# A nanobody interface on a DUF4325 protein

The nanobody covered a patch of helices and adjoining strands on its target, a DUF4325 domain-containing protein from Planctomycetia. All structures and binding effects described here came from computation, not measurement.

Target sequence: MTPIRVVELIGPVCVDPEDGAVLCQQTHTALAQGACAILDFSGVRTLTSSFLNSAVSCLFANFSVDALSQRLNWTGLDSTDEKLVHLVLKNAARYYNATPDQQAAILSASNRALED

Starting nanobody: EVQLQESGGGLVQAGGSLRLSCAASGRTSNVNSMGWFRQAPGKEREFVAEINRYFEITYYADSVKGRFTISRDNAKNTVYLQMNSLKPEDTAVYYCAAKDVGAKEFAYWGQGTQVTVSS

The predicted pose of the binder on its target:
Amino acid sequence: MTPIRVVELIGPVCVDPEDGAVLCQQTHTALAQGACAILDFSGVRTLTSSFLNSAVSCLFANFSVDALSQRLNWTGLDSTDEKLVHLVLKNAARYYNATPDQQAAILSASNRALED
Amino acid sequence: EVQLQESGGGLVQAGGSLRLSCAASGRTSNVNSMGWFRQAPGKEREFVAEINRYFEITYYADSVKGRFTISRDNAKNTVYLQMNSLKPEDTAVYYCAAKDVGAKEFAYWGQGTQVTVSS
């Protein structure tokens, strides 16, 4: 399989949610075709949670956590960025595995919160 | 090629604890999960525990749940198995194993480390 080279797709500064959505779409396409996806962050100098949340959100909406854990991988991260990725994946998995009531509680009153 | 090196095995009294380590080296960029298997004399190799590299997902054999904990330090490409409340039945050679993203089977194996639990 061919890695998605994030520095080539996005550039070395990965901070914007809109750029995250571009990465998410590319990754989704690979996963929807039955392939595995490797996100290669070599050459990326700046990485934020805003970018990463956007980069994974559509994946958790369309694939189970088990499927993602087996078919999505990461490389080219330093230790600080690995910790950020772990945190983002932990929070996304908690949100998207939650029941509708739990999701509503996480979102407070910002969405279809029928019960709290 | 992926190389796995186990350490931390030894002799311990029943009720005691040991911590196993497994360091991965080589071409690890595709490695997605690491885990532990064990094989007692005259028995088939059995699954013990597995941890995903980036997701917070762990799996345990029923025989070790509550007593063993798998953890990881990705900066060192290392996984650990904390074994508490050890029993003579835990005596085995413990093997570190790794698998690539998308694989159904563990393809990479260490040489094993002996754990002996005396009564």

Residues are numbered sequentially along each chain, not by an antibody scheme. Mutations were all in the nanobody, and each mutant was compared with the baseline, the best design up to that point.

## The Trp74 strand and its surroundings

Tyr54 to Glu, in CDR2, was predicted to destabilize the complex greatly. The tyrosine had packed against target Trp74, Glu82 and His86, hydrogen bonding to Glu82 and the Trp74 backbone. The mutant could not be placed reliably, perhaps because glutamate removed the ring and brought negative charge near Glu82.

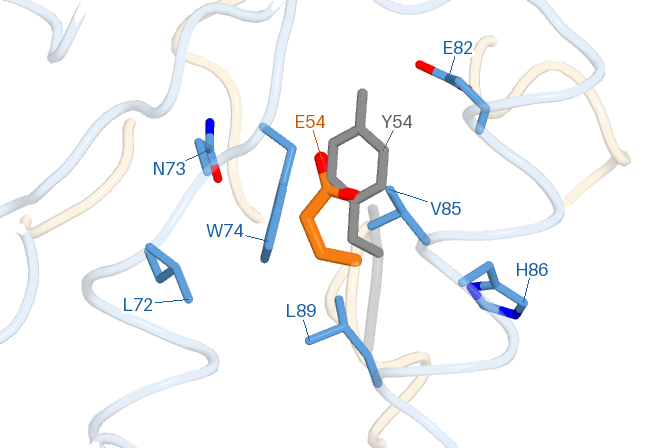
Tyr54 to Glu, with the old side chain in gray, the new one in orange and target residues, including Trp74, Glu82 and His86, in blue. The close-ups each come from a single predicted structure, whose polar contacts are dashed; a bond that most other predictions lack is treated as absent in the text.

Ser33 to Val, Asn52 to His, Arg53 to Lys and Tyr54 to Phe were together inferior by the score. Ser33 had made no consistent contact, but Asn52 and Arg53 had hydrogen bonded to target Ser69 and His86, respectively. Without a dependable model, no single cause could be identified.

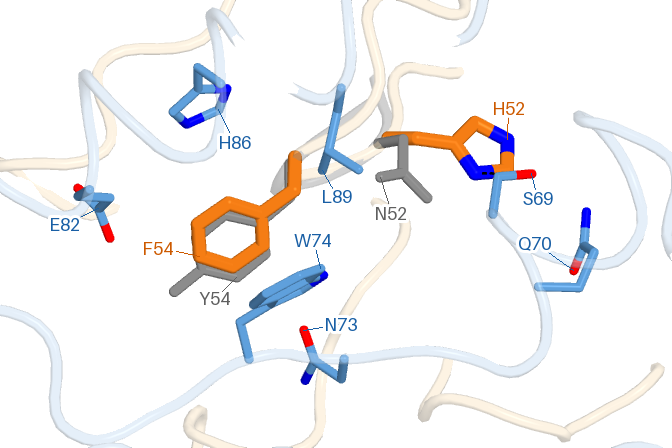
Tyr54 to Phe and Asn52 to His, with target Ser69, Trp74 and His86.

Ser29 to Gly in CDR1 left the score essentially unchanged, and serine was retained. Both residues bonded to target Asn73 through their backbone, which needs no side chain.

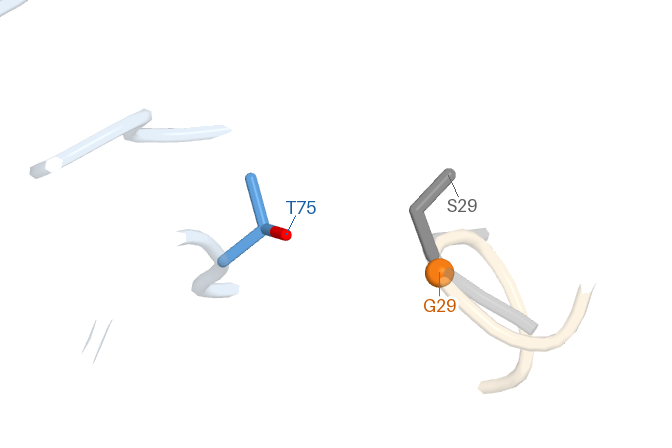
Ser29 to Gly, with target Thr75.

A mutant combining Asn32 to Tyr, Tyr54 to Lys, Tyr59 to Leu and Gly102 to Ile was far inferior by the score. Its binding mode was uncertain. Besides replacing the ring at 54, it altered residues that had hydrogen bonded to target Ser69 (Asn32), Asp66 (Tyr59) and Gln70 (Gly102).

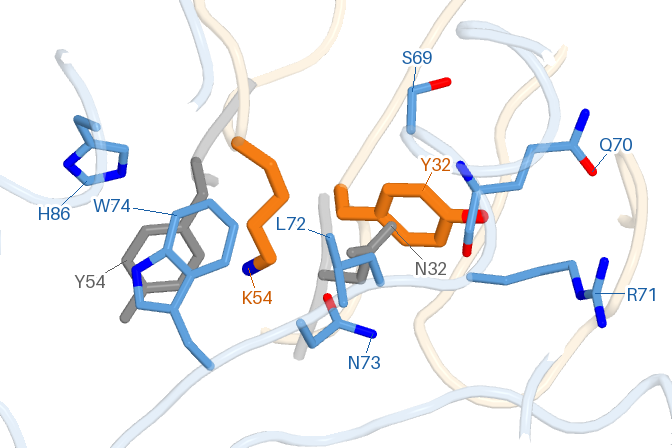
Tyr54 to Lys and Asn32 to Tyr, with target Ser69, Asn73 and Trp74.

Ser29 to Val, Asn32 to Ser, Tyr54 to Gln and Tyr59 to Leu were predicted to destabilize the complex severely. No trustworthy pose emerged. Losing both tyrosines, with their packing or hydrogen bonds, was a plausible but unisolated cause.

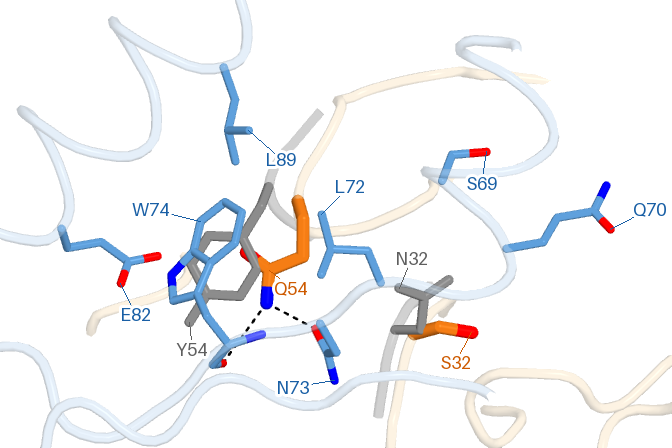
Tyr54 to Gln and Asn32 to Ser, with target Ser69, Trp74 and Glu82.

## Around Asn73 and Glu82

Asn32 to Ile in CDR1 was predicted to stabilize the complex and became the baseline. A hydrogen bond to the target's Ser69 backbone gave way to packing on Asn73, suggesting that a nonpolar side chain suited this strand surface. Nanobody Phe55 also gained contact with Val65, and Lys99 bonded to Gln70.

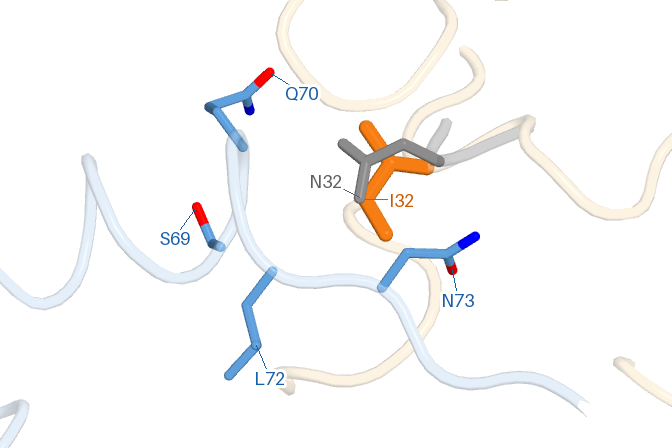
Asn32 to Ile, with target Ser69 and Asn73.

Val101 to Ile in CDR3 was inferior by the score. Both side chains lay against target Cys36, Arg71, Leu72 and Asn73, so local contacts did not explain the result, although nanobody Phe55 lost its contact with Val65.

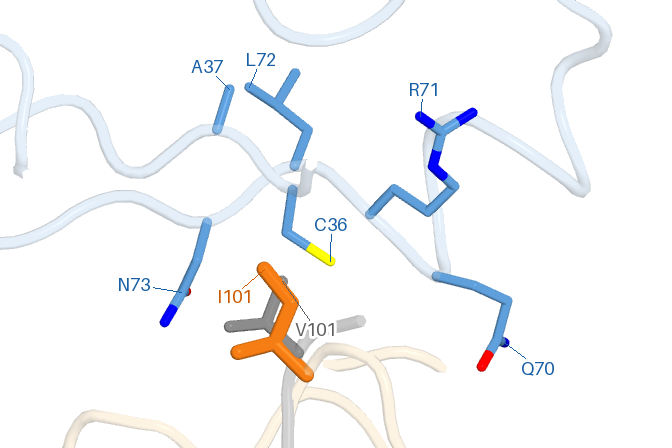
Val101 to Ile, with target Cys36, Arg71, Leu72 and Asn73.

For Arg53 to Gly in CDR2, the prediction was strong destabilization. In this baseline the arginine formed a salt bridge with target Glu82, whereas glycine only grazed His86. Neighbouring Tyr54 reached Val85 but lost its bond to the Trp74 backbone, so added loop flexibility may have compounded the loss of charge.

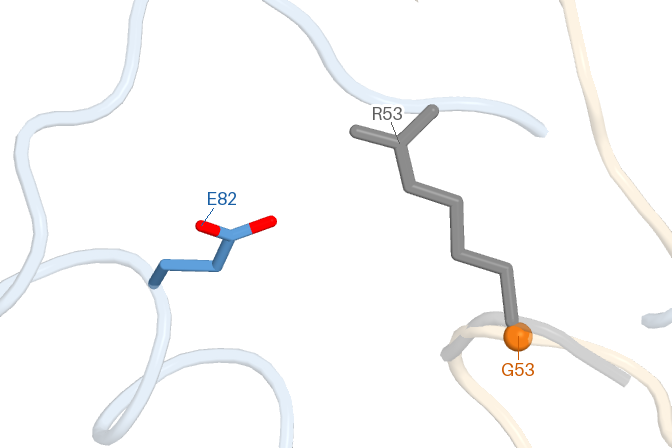
Arg53 to Gly, with target Glu82.

Tyr54 to Arg, Phe55 to Asn, Ile57 to Leu and Val101 to His made a far inferior mutant by the score. It had no reliable pose. Phe55 had nestled among target Phe60, Val65, Leu68, Ser69 and Leu89, a mostly hydrophobic pocket probably ill suited to asparagine.

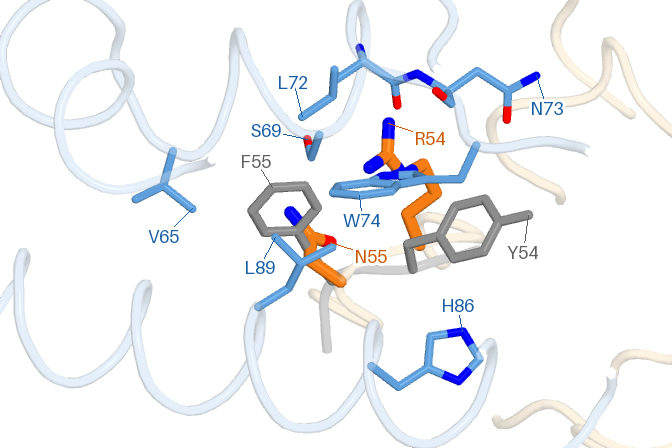
Tyr54 to Arg and Phe55 to Asn, overlaid on the earlier pose, with target Val65, Trp74 and Leu89.

Gly102 to Phe in CDR3 was predicted to be highly destabilizing. The glycine's backbone bond to target Gln70 was replaced by packing on Ile38. New contacts appeared elsewhere, but nanobody Ser29 and Tyr54 lost their bonds to Asn73 and Trp74, suggesting that the bulky ring displaced the binder.

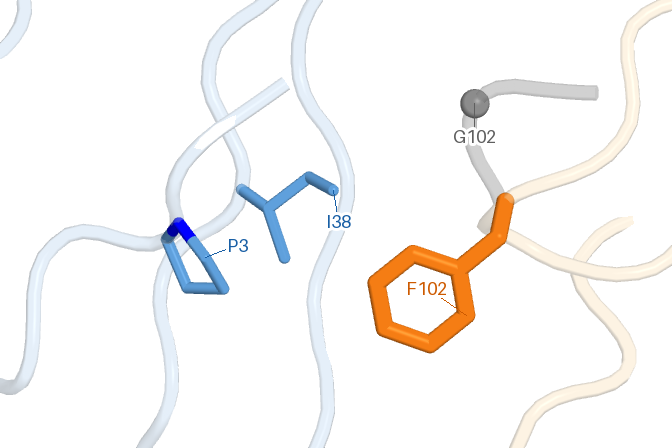
Gly102 to Phe, with the old binder overlaid on the new pose and target Pro3 and Ile38.

## CDR2 and the helical face

Asn52 to Phe, Arg53 to Lys, Glu56 to Asp and Val101 to Ile were jointly superior by the score, and all entered the baseline. Phe52 packed on target Ser69 and Gln70 in place of a hydrogen bond, while Lys53 exchanged the Glu82 salt bridge for a bond to Asn73. Asp56 formed a salt bridge with Lys90, and Ile101 added contact with Ile38. The nanobody's Lys99 and Gly102 bonds to Gln70 disappeared. No mutation could be credited individually, and Ile101, unfavorable alone, may have depended on its partners or simply been outweighed.

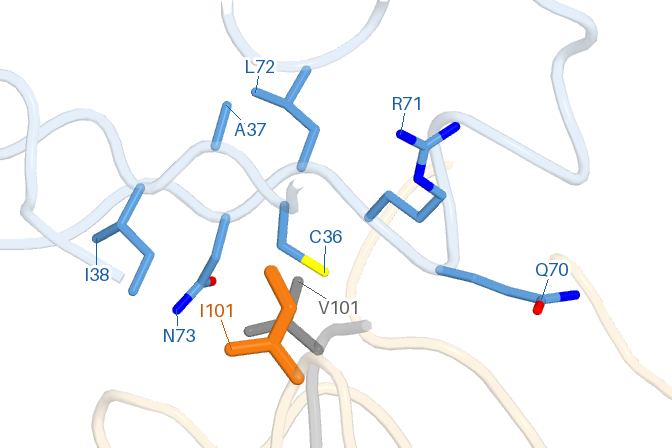
Val101 to Ile, with target Cys36, Ile38, Arg71 and Asn73.

Phe52 to Glu, Asp56 to Trp, Ile57 to Val and Tyr59 to Phe brought a large predicted destabilization. The pose was unresolved, but the set removed the ring on target Ser69 and Gln70, the charge paired with Lys90 and the hydroxyl bonded to Asp66.

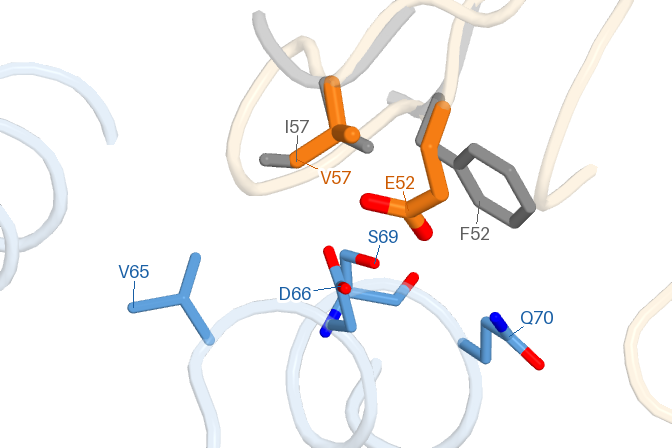
Phe52 to Glu and Ile57 to Val, overlaid on the earlier pose, with target Val65, Ser69 and Gln70.

Tyr54 to Leu with Ile57 to Leu was inferior by the score. Leu54 still packed on target Trp74 and Leu89 and reached Leu68, Ser69 and Leu72, but lost His86 and the tyrosine's hydrogen bonds. Leu57 shifted from Val65 and Ser69 to charged Asp66, probably a poorer partner.

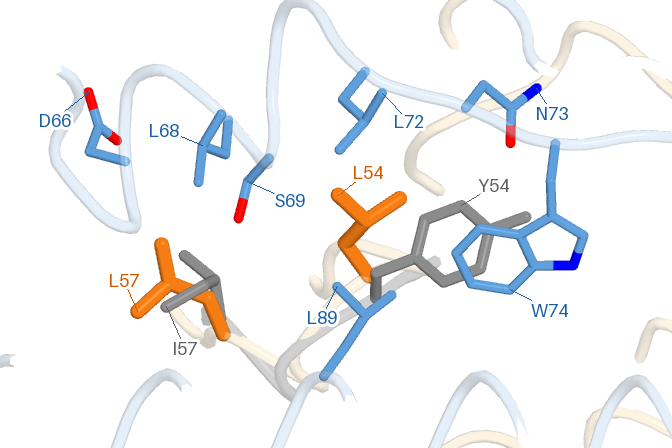
Tyr54 to Leu and Ile57 to Leu, with target Asp66, Leu68, Trp74 and Leu89.

## The strand edge and adjoining pockets

Asn30 to Asp in CDR1 was predicted to destabilize the complex. The asparagine had hydrogen bonded to target Asn73 in this baseline, but aspartate scarcely reached it, possibly because its side chain cannot donate a hydrogen bond.

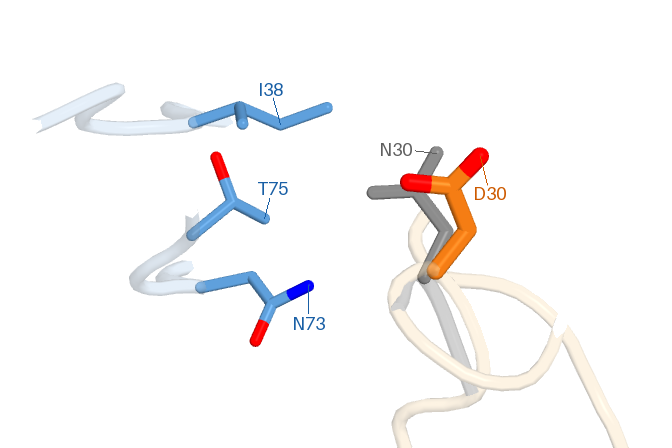
Asn30 to Asp, with target Ile38, Asn73 and Thr75.

By the score, Phe55 to Tyr in CDR2 was greatly inferior. The ring kept target Val65, Leu68, Ser69 and Leu89 but lost Phe60 and Ala93, as if the hydrophobic pocket could not accommodate a hydroxyl. Nanobody Asn30 and Tyr54 also lost their bonds to Asn73, and new contacts elsewhere did not compensate.

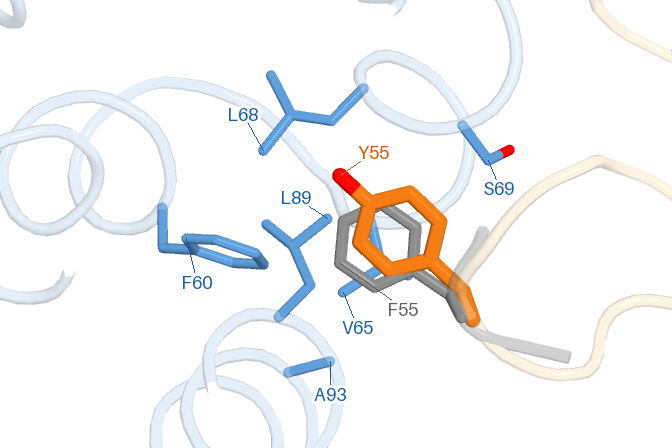
Phe55 to Tyr, with target Phe60, Leu68, Leu89 and Ala93.

Asn30 to Ser, Tyr54 to Phe, Asp56 to Glu and Ile57 to Leu together proved inferior by the score. Glu56 preserved the salt bridge to target Lys90, Phe54 still packed well, and Leu57 again met Asp66. However, nanobody positions 30, 53 and 54 all stopped hydrogen bonding to Asn73, which may explain the decline.

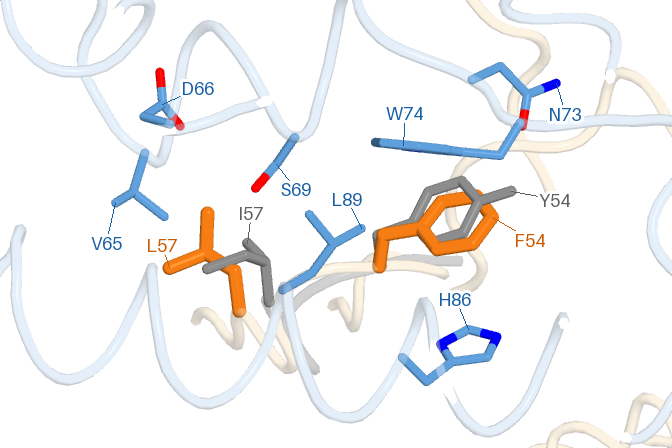
Tyr54 to Phe and Ile57 to Leu, with target Asp66, Asn73 and Trp74.

Ile32 to Pro, Phe52 to Tyr, Tyr54 to Ser and Phe55 to Ile were predicted to destabilize the complex sharply. No convincing placement was found, plausibly because the rings against target Trp74 and in the Phe60 pocket were both gone.

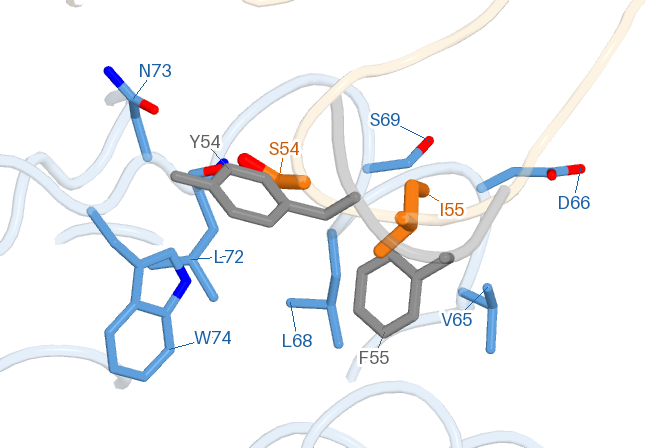
Phe55 to Ile and Tyr54 to Ser, overlaid on the earlier pose, with target Leu68, Asn73 and Trp74.

Tyr54 to Trp with Ile57 to Val was predicted to stabilize the complex, and both were carried forward. Trp54 lost the bond to the target's Trp74 backbone but kept one to Asn73 and extended its packing to Glu82 and Val85. Val57 touched Ser69 but no longer Val65, and nanobody Asn30 and Lys53 let go of Asn73. The larger ring likely drove the gain, although it was not tested alone.

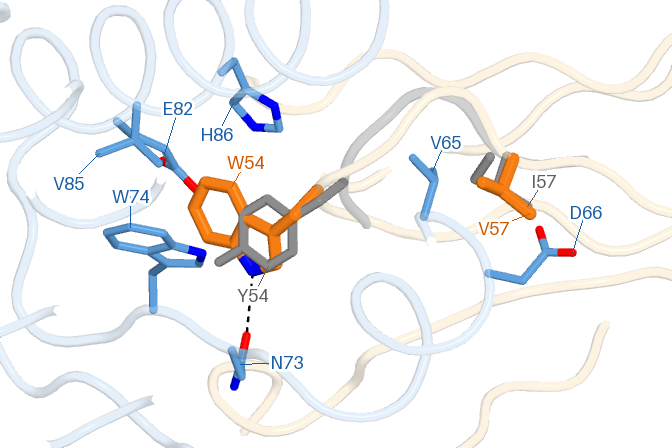
Tyr54 to Trp and Ile57 to Val, with target Val65, Asn73, Trp74, Glu82 and Val85.

Ile101 to Asp in CDR3 was far inferior by the score. Isoleucine had covered target Met1, Cys36, Ile38, Arg71, Leu72 and Asn73, whereas aspartate retained only Ile38 and Asn73. Its new hydrogen bond to Asn73 apparently could not offset placing a charge on this largely nonpolar patch.

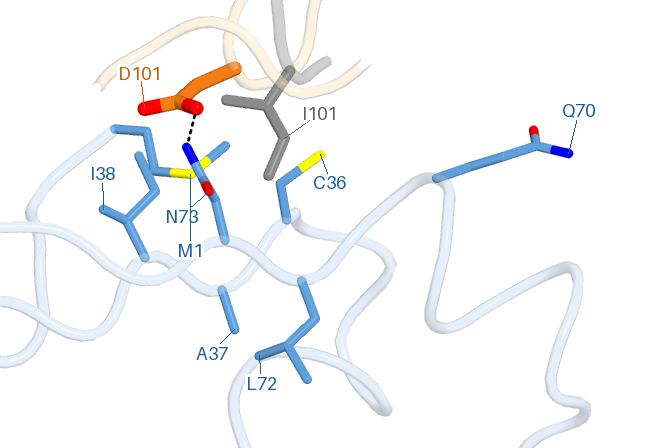
Ile101 to Asp, with target Met1, Cys36, Ile38 and Asn73.

## The interface as a whole

The best design carried Ile32, Phe52, Lys53, Trp54, Asp56, Val57 and Ile101. It was far superior to the start by the score, and its interface was predicted with confidence.

Final nanobody: EVQLQESGGGLVQAGGSLRLSCAASGRTSNVISMGWFRQAPGKEREFVAEIFKWFDVTYYADSVKGRFTISRDNAKNTVYLQMNSLKPEDTAVYYCAAKDIGAKEFAYWGQGTQVTVSS

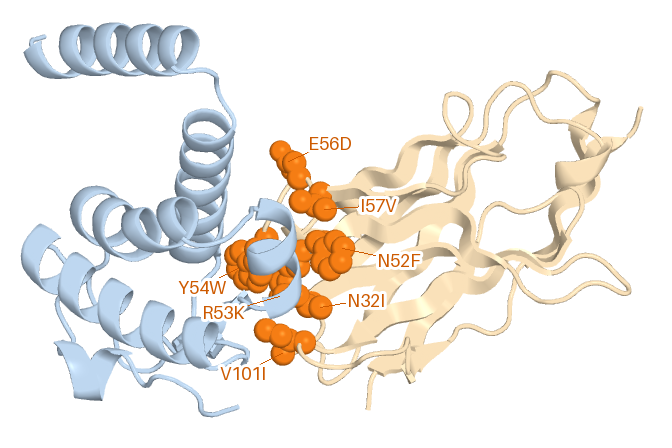
The final complex, with the target in pale blue, the nanobody in pale orange and side chains differing from the start as orange spheres.

The predictions favored a CDR2 anchor of two aromatic residues. Nanobody position 54 did best with a large ring able to hydrogen bond, lying between target Asn73, Trp74 and the His86 helix. Position 55 favored phenylalanine in the pocket lined by Phe60, Leu68 and Leu89. Aliphatic side chains suited position 32 on Asn73 and position 101 on the Cys36 and Ile38 patch. Phe52 and Val57 covered Ser69, though neither was tested alone, while nanobody Ser29 and framework Asn74 supplied hydrogen bonds to Asn73 and His86.

The predictions disfavored losing the ring at 54, adding a hydroxyl at 55, and placing aspartate at 30 or 101, glycine at 53 or phenylalanine at 102. Overall, they favored well-fitted hydrophobic packing, supported by hydrogen bonds to target Asn73.